# Nanobody substitutions against an EthD family reductase

The target, an EthD family reductase from Pseudomonadota, or possibly one domain of it: MADKTYWKILLLMKRKPGTTMAQFEDYYENHHVPLCRPYMQGIARYFRRYLTPQPHAESGTCEELPYDVISEMWFEDEATFQGTLGYITTTVMPDEVVQDELKFFHRPTMRIATVVERETDMSV

The starting nanobody (VHH): QVQLQESGGGLVAAGGSLRLSCAASGNTFGIVVMGWYRQAPGKERELVASINDEGRTNYADSVKGRFTISRDNAKNTVYLAMASLKPEDTAVYYCAAFAPRIVGGRPLPFNTIFYWGQGTQVTVSS

In silico complex, binder last:
Amino acid sequence: MADKTYWKILLLMKRKPGTTMAQFEDYYENHHVPLCRPYMQGIARYFRRYLTPQPHAESGTCEELPYDVISEMWFEDEATFQGTLGYITTTVMPDEVVQDELKFFHRPTMRIATVVERETDMSV
Amino acid sequence: QVQLQESGGGLVAAGGSLRLSCAASGNTFGIVVMGWYRQAPGKERELVASINDEGRTNYADSVKGRFTISRDNAKNTVYLAMASLKPEDTAVYYCAAFAPRIVGGRPLPFNTIFYWGQGTQVTVSS
């Protein structure tokens, strides 16, 4: 596909205090994702990108990141992307999803973002 | 199945005010969110403001404190009160409505039907 376009919504999330990254990933992948799956018709690709702090040469520390995971929802259809974005920025998710998020997310820290992508052609 | 009709656009001097209206008709069941988008020449369409059926609102940073969205659920009508208008607010303003698809009684937040109208021009002169 020479020009497959995706519209993307990012969820920036922090684990619930007192959980390890291993516990967080295990719950998200093995419990939360399956619970949410019936609600996710319309998403073309769904990623969870777990973040590992790395030292910066000047700061010298592995300071705690403000988020532990970037979850990405990719849409092939602009109308579905816009509709989903309108819903999730104004309306609480179904109760069973919210109650499950409370078990492993720090929900007050959650953020929603969209992206503007700029690509440099590295082949030239 | 859902028709959106905007009104209230026009030419206004900088610092002035306008009030846009949008009435939804047809099969309005399931509309959860209504809102306004705008598109200036040569730019992409952007969200201006939205409001859900419980009155929760969101605003673009560029309009906070100047624009107010409101909704009359009985009339299926959304309003945008625009104050302290700037030339940068010049755009076609589109009414939008969002309804999650429902399958087996379950709303699908990530499969939400998007409707919008034909647009109404707002021009702010200096």
């Amino acid at each position: 596909m020479a020009d497959k376009t995706y519209w993307k919504i990012l969820l920036l999330m922090k684990r619930k205090p007192g959980t390890t990254m291993a516990q967080f990933e295990d719950y998200y992948e093995n419990h939360h994702v399956p619970l949410c799956r019936p609600y996710m018709q319309g998403i073309a690709r769904y990623f969870r990108r777990y973040l590992t702090p790395q030292p910066h040469a000047e700061s010298g520390t592995c300071e705690e990141l403000p988020y532990d995971v970037i979850s990405e929802m990719w849409f092939e259809d602009e109308a579905t992307f816009q509709g989903t974005l309108g819903y999730i920025t104004t309306t609480v998710m179904p109760d069973e999803v919210v109650q499950d998020e409370l078990k492993f997310f720090h929900r007050p820290t959650m953020r929603i973002a969209t992206v503007v992508e700029r690509e440099t052609d590295m082949s030239v | 199945q859902v028709q959106l009709q905007e009104s209230g656009g026009g030419l206004v001097a900088a610092g002035g005010s306008l009030r846009l209206s949008c009435a939804a008709s047809g099969n309005t069941f399931g509309i959860v969110v209504m809102g306004w988008y705008r598109q200036a020449p040569g730019k992409e369409r952007e969200l201006v403001a939205s409001i859900n059926d419980e009155g929760r609102t969101n605003y673009a940073d560029s309009v906070k404190g100047r624009f107010t969205i409101s909704r009359d659920n009985a009339k299926n009508t959304v309003y945008l009160a625009m104050a302290s208008l700037k030339p940068e607010d010049t755009a076609v303003y589109y009414c939008a409505a969002f309804a999650p698809r429902i399958v087996g009684g379950r709303p699908l937040p990530f499969n939400t039907i998007f409707y919008w109208g034909q647009g109404t021009q707002v021009t702010v002169s200096s």

The target site comprised helical residues (Pro38, Tyr39 and much of Ala79 to Thr90), strand residues (Ile9, Leu11, Met73, Phe75) and loop residues (Met40 to Ile43, Thr91, Met93, Pro94). Residues were numbered sequentially along each chain, without an antibody numbering scheme.

All structures and binding changes came from a predictive model, and none was measured in the laboratory. Each mutant was made from and compared with the parent, the best design up to that point. The starting nanobody could not be placed reliably on the target, so its residues had no assignable contacts.

## CDR3 and its neighbouring loops

The first mutant changed proline 100 to phenylalanine and threonine 112 to histidine, both in the nanobody's CDR3. It underperformed in silico. Both side chains had grown, but the binding mode stayed uncertain and offered no explanation.

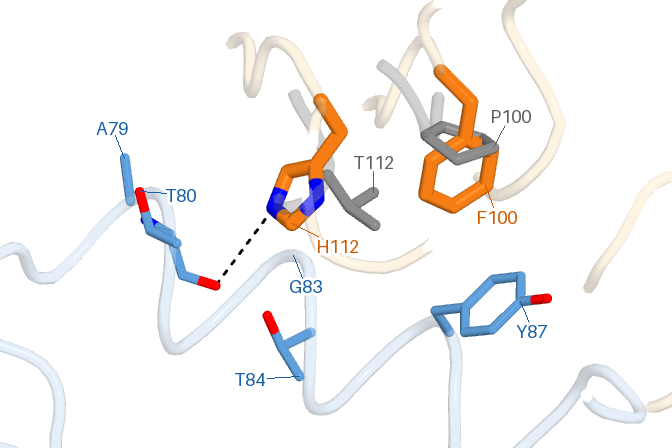
Threonine 112 to histidine and proline 100 to phenylalanine with target Thr80, Gly83, Thr84 and Tyr87; old side chains are gray, new ones orange and target residues blue. Throughout, dashed lines are the polar contacts of just the one model drawn; the text follows the consensus of the predictions, so the two can differ.

Substituting phenylalanine 98 to valine and phenylalanine 110 to isoleucine exchanged two CDR3 rings for branched aliphatic groups. The mutant was predicted to bind worse, and its position on the target was unresolved.

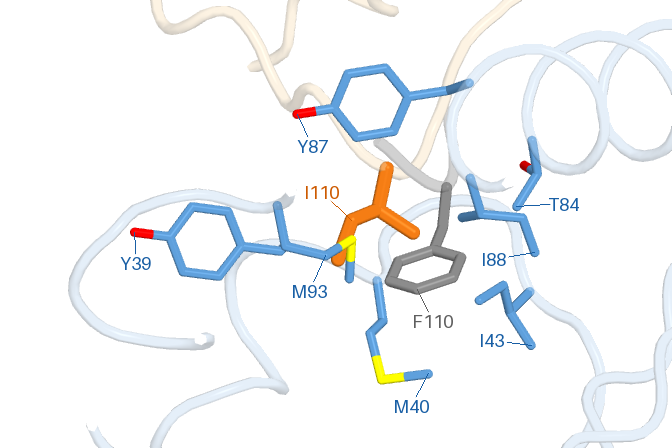
Phenylalanine 110 to isoleucine with target Tyr39, Met40, Ile43 and Ile88.

Valine 33 to aspartate in CDR1 was paired with arginine 106 to tyrosine in CDR3, adding a negative charge and removing a positive one. The result was inferior by the score. No dependable complex emerged, and the effects of the two could not be separated.

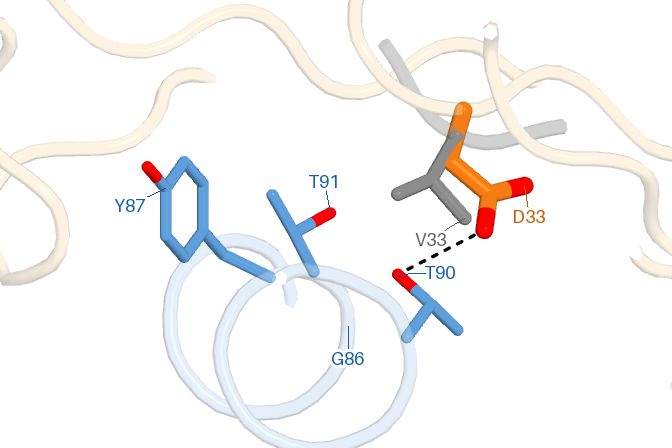
Valine 33 to aspartate with target Gly86, Tyr87, Thr90 and Thr91.

Phenylalanine 110 to isoleucine was then tested alone. Predicted binding was reduced. Although no contacts could be assigned, this suggested that hydrophobicity alone did not replace the ring's size or shape.

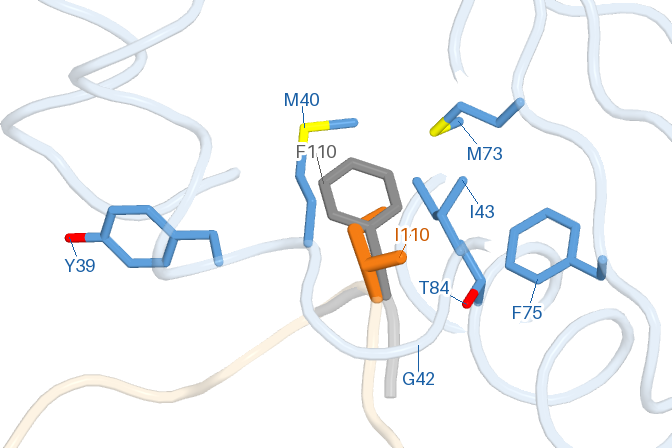
Phenylalanine 110 to isoleucine with target Met40, Ile43, Met73 and Phe75.

Another mutant combined arginine 56 to lysine in CDR2, which kept the charge, with phenylalanine 110 to histidine, which introduced a smaller, polar ring. It was a poorer predicted binder and also lacked a reliable placement.

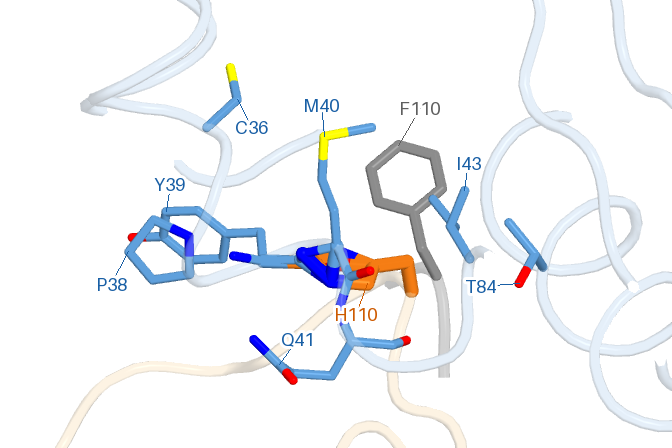
Phenylalanine 110 to histidine with target Tyr39, Met40, Gln41 and Ile43.

Asparagine 52 to arginine in CDR2 was tested with phenylalanine 110 to leucine. The pair underperformed in silico. With the interface undefined, either the long, charged side chain or the lost ring could have been responsible.

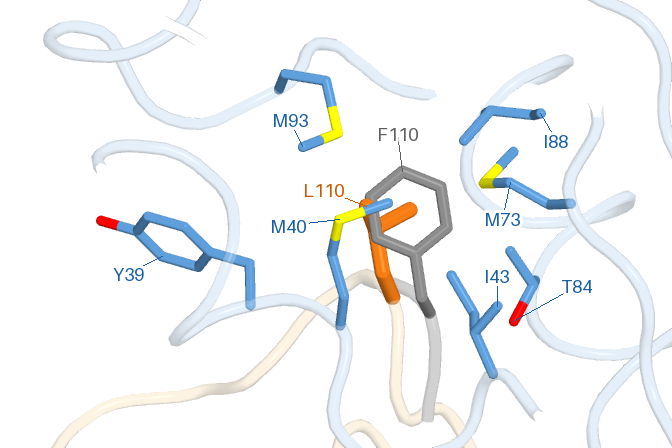
Phenylalanine 110 to leucine with target Met40, Ile43, Met73 and Met93.

## The CDR3 prolines

Proline 100 to leucine, made alone, gave a mutant that was predicted to bind worse. No trustworthy contacts were available. Proline restricts the backbone, so its removal may have loosened the loop.

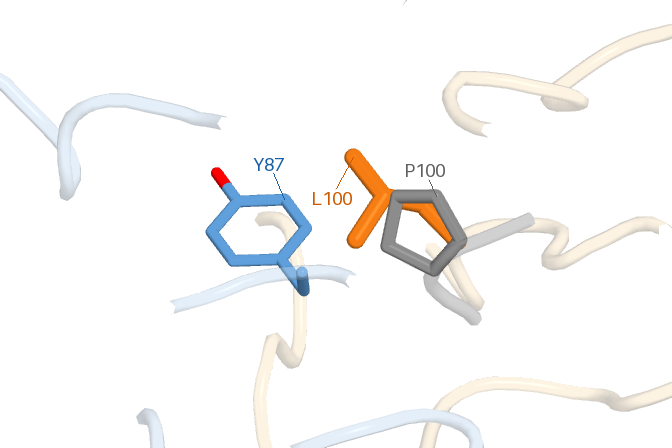
Proline 100 to leucine with target Tyr87.

Further along CDR3, proline 109 to histidine put a polar aromatic group in place of the compact ring. This mutant was inferior by the score, and its orientation on the target remained uncertain.

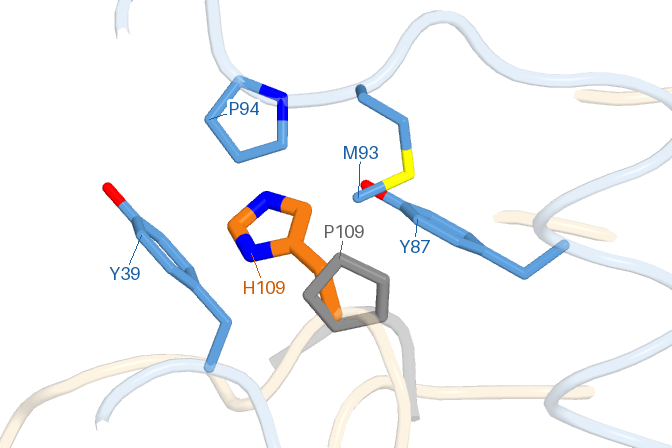
Proline 109 to histidine with target Tyr39, Tyr87, Met93 and Pro94.

Proline 109 to phenylalanine supplied a nonpolar aromatic group instead. Predicted binding was reduced, again without a dependable complex. Because rings of differing polarity both lost ground, added bulk or lost backbone constraint seemed a likelier cause than polarity.

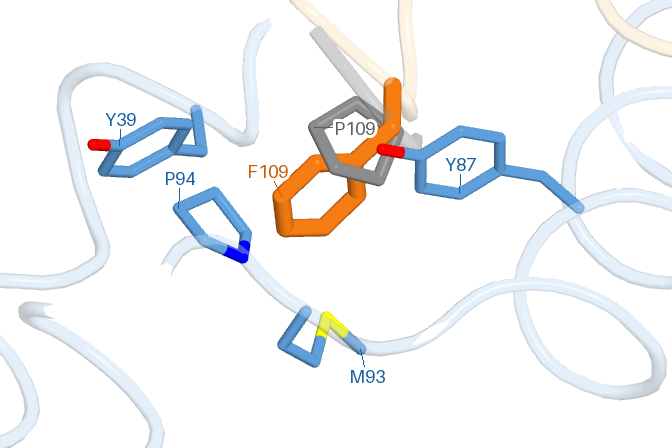
Proline 109 to phenylalanine with target Tyr39, Tyr87, Met93 and Pro94.

## CDR3 from position 98 to position 114

The parent, still the starting sequence with no assignable contacts, next received phenylalanine 98 to histidine and phenylalanine 110 to tryptophan. The mutant outperformed it in silico by a wide margin and became the new parent.

A well-defined complex now appeared. Nanobody Trp110 packed into a hydrophobic pocket formed by the target's Ile9, Leu11, Met40, Ile43, Met73, Phe75, Thr84, Ile88 and Met93, and its backbone hydrogen-bonded to Thr84. Nanobody His98 lay against target Gly83 and Gly86 and hydrogen-bonded to the Gly83 backbone. The large indole probably anchored the loop, while histidine suited a helix face where glycines left the backbone accessible. This mutant alone could not apportion the gain between them.

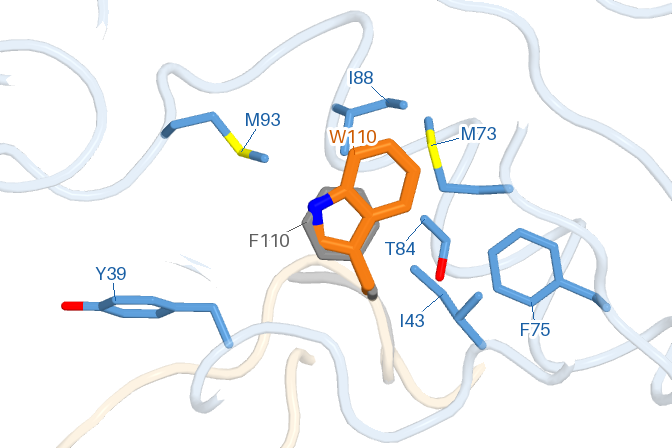
Phenylalanine 110 to tryptophan with target Ile43, Met73, Phe75, Ile88 and Met93.

Asparagine 111 to tyrosine was combined with threonine 112 to alanine. In the parent, Asn111 had touched the target's Gln41 and Gly42, and Thr112 its Gly83 and Tyr87. The mutant was a poorer predicted binder and was dropped. Tyr111 kept the old contacts and added target Thr80, while Ala112 stayed on Gly83 and made a backbone hydrogen bond to Thr84 but lost Tyr87. Nanobody Trp110 gained target Tyr39 and lost Phe75, suggesting that the altered neighbours had shifted it away from part of the pocket.

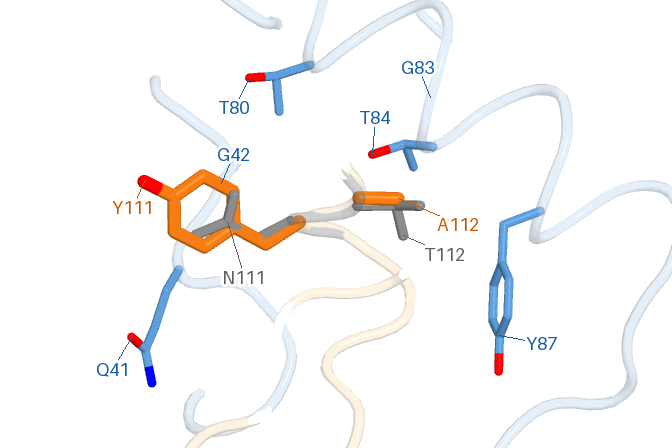
Threonine 112 to alanine and asparagine 111 to tyrosine with target Gln41, Gly42, Thr80, Gly83 and Tyr87.

Proline 107 to isoleucine was paired with phenylalanine 114 to valine. Pro107 had only grazed the target's Tyr39 and Pro94, whereas Phe114 had rested on its Gln82 and Gly83. Predicted binding was improved, and both substitutions were carried forward. Ile107 remained marginal, brushing target Tyr87 as well, and Val114 added Ala79 to the earlier contacts. Elsewhere, nanobody Val33 met target Gly86, and nanobody Arg106 hydrogen-bonded to target Tyr39. A smaller residue at 114 or a freer backbone at 107 may have let the loops settle, but neither was tested alone.

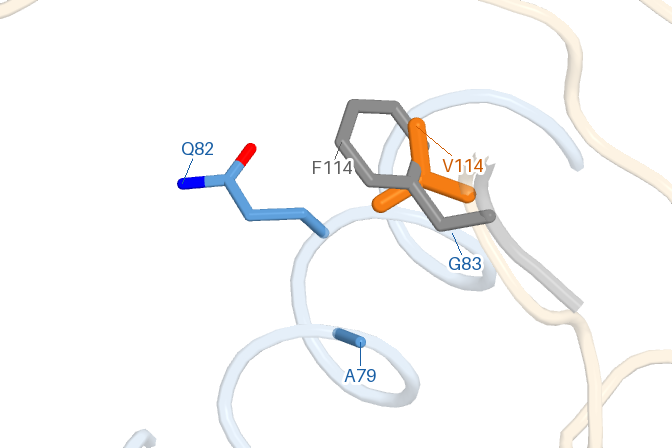
Phenylalanine 114 to valine with target Ala79, Gln82 and Gly83.

Tryptophan 110 to phenylalanine restored the original residue where the indole had occupied the target's pocket and the backbone had bonded to its Thr84. The mutant was predicted to bind far worse, so tryptophan was retained.

Phe110 still entered the pocket but no longer reached target Ile9, Leu11 or Phe75 on the strands, and its backbone bonded to Gly42 instead of Thr84. Nanobody Val33 lost target Thr90, and Asn52 lost its hydrogen bonds to target Thr90 and Thr91. New contacts arose from nanobody Tyr37 and His98 to target Ala79, and from nanobody Leu47 to target Glu78. The smaller ring apparently underfilled the pocket and let the whole binder shift. This reversion isolated tryptophan as a major contributor.

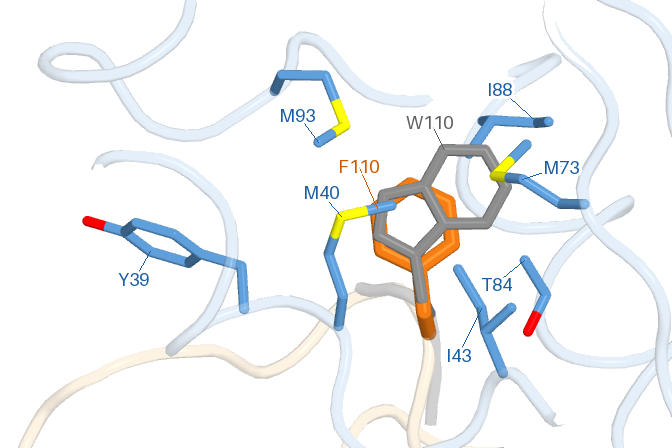
Tryptophan 110 to phenylalanine with target Met40, Ile43, Met73, Thr84 and Ile88.

## CDR2 and the base of CDR3

Asparagine 58 to tryptophan replaced a CDR2 residue that had hydrogen-bonded to the backbone of target Thr89. The mutant was greatly inferior by the score and was discarded. The complex could no longer be modelled reliably. The bulky indole probably could not reproduce the small amide's bonding geometry and may have crowded the end of the target's helix.

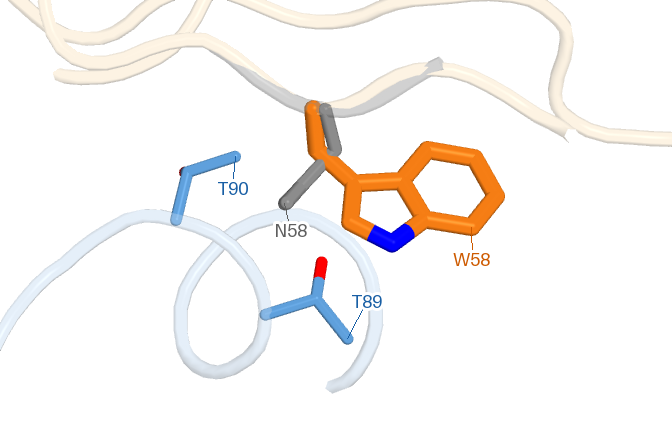
Asparagine 58 to tryptophan with target Thr89 and Thr90.

Isoleucine 113 to leucine moved the branch point of a CDR3 side chain that had packed against target Thr80. This mutant was a better predicted binder and became the parent. Leu113 made only faint contact with target Gly83, so its own packing did not explain the gain. However, nanobody Ser50 and Asn58 both gained hydrogen bonds to target Thr90, while nanobody Val33 left target Gly86. A small reseating that favored CDR2 was a plausible cause.

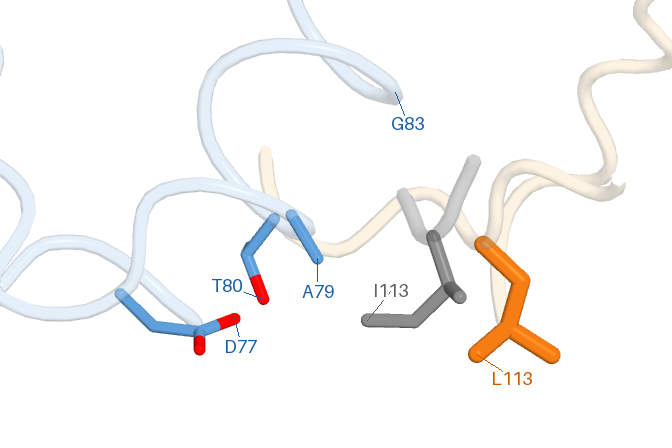
Isoleucine 113 to leucine with target Asp77, Ala79, Thr80 and Gly83.

Asparagine 58 to threonine was combined with threonine 112 to tyrosine. Asn58 had hydrogen-bonded to the target's Thr89 backbone and Thr90. Thr112 had packed on the target's Gly83 and Tyr87, with a backbone hydrogen bond to its Thr84. Predicted binding was sharply reduced, and the parent was kept. No reliable placement survived. Threonine may have been too short to make the bonds at 58, or tyrosine too large to fit against the helix at 112; the mutant did not distinguish these possibilities.

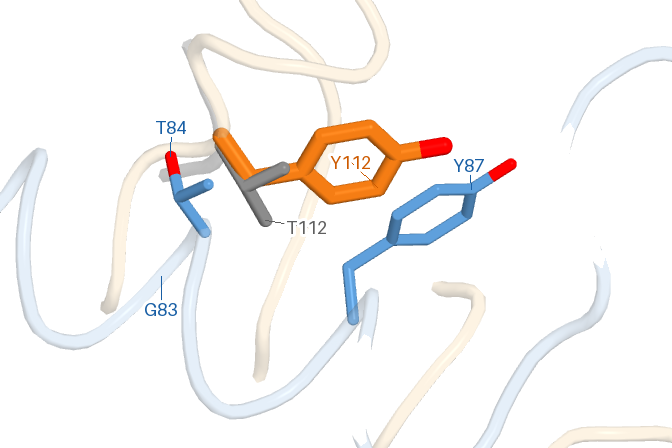
Threonine 112 to tyrosine with target Gly83, Thr84 and Tyr87.

## The whole interface

The best design carried His98, Ile107, Trp110, Leu113 and Val114. It had a confidently modelled interface and far outperformed the starting nanobody in silico.

Its sequence: QVQLQESGGGLVAAGGSLRLSCAASGNTFGIVVMGWYRQAPGKERELVASINDEGRTNYADSVKGRFTISRDNAKNTVYLAMASLKPEDTAVYYCAAHAPRIVGGRILPWNTLVYWGQGTQVTVSS

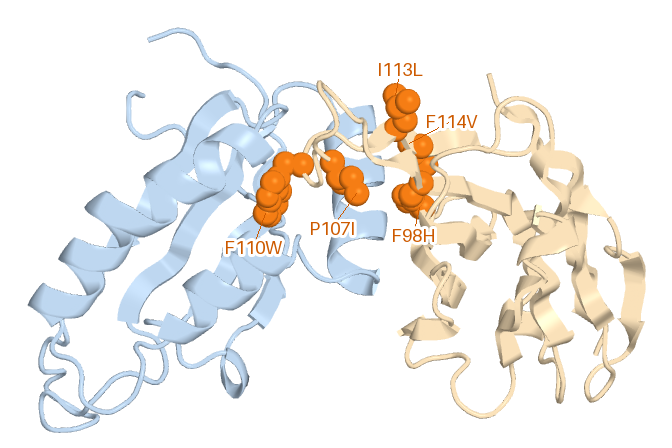
The final complex, with the target in pale blue, the nanobody in pale orange and side chains that differ from the start as orange spheres.

The predictions favored, above all, a large hydrophobic ring at nanobody position 110, with tryptophan reaching target Ile9, Met73 and Phe75. Around it, they favored keeping nanobody Pro109 against target Tyr39, Tyr87, Met93 and Pro94, Pro100 against target Tyr87, and Asn111 beside target Gln41 and Gly42. Along the target helix bearing Gly83, the preferred set was a hydrogen-bonding histidine at 98, a compact threonine at 112, leucine at 113 and valine at 114, although only leucine's benefit was isolated. Target Thr89 to Thr91 was best matched by small polar CDR2 residues: Ser50, Asn52 and Asn58.

The predictions argued against smaller side chains at 110, bulky replacements for the prolines at 100 and 109, and loss of the amide at 58. Aromatic residues at 111 or 112 also warranted caution, though they were tested only alongside other substitutions.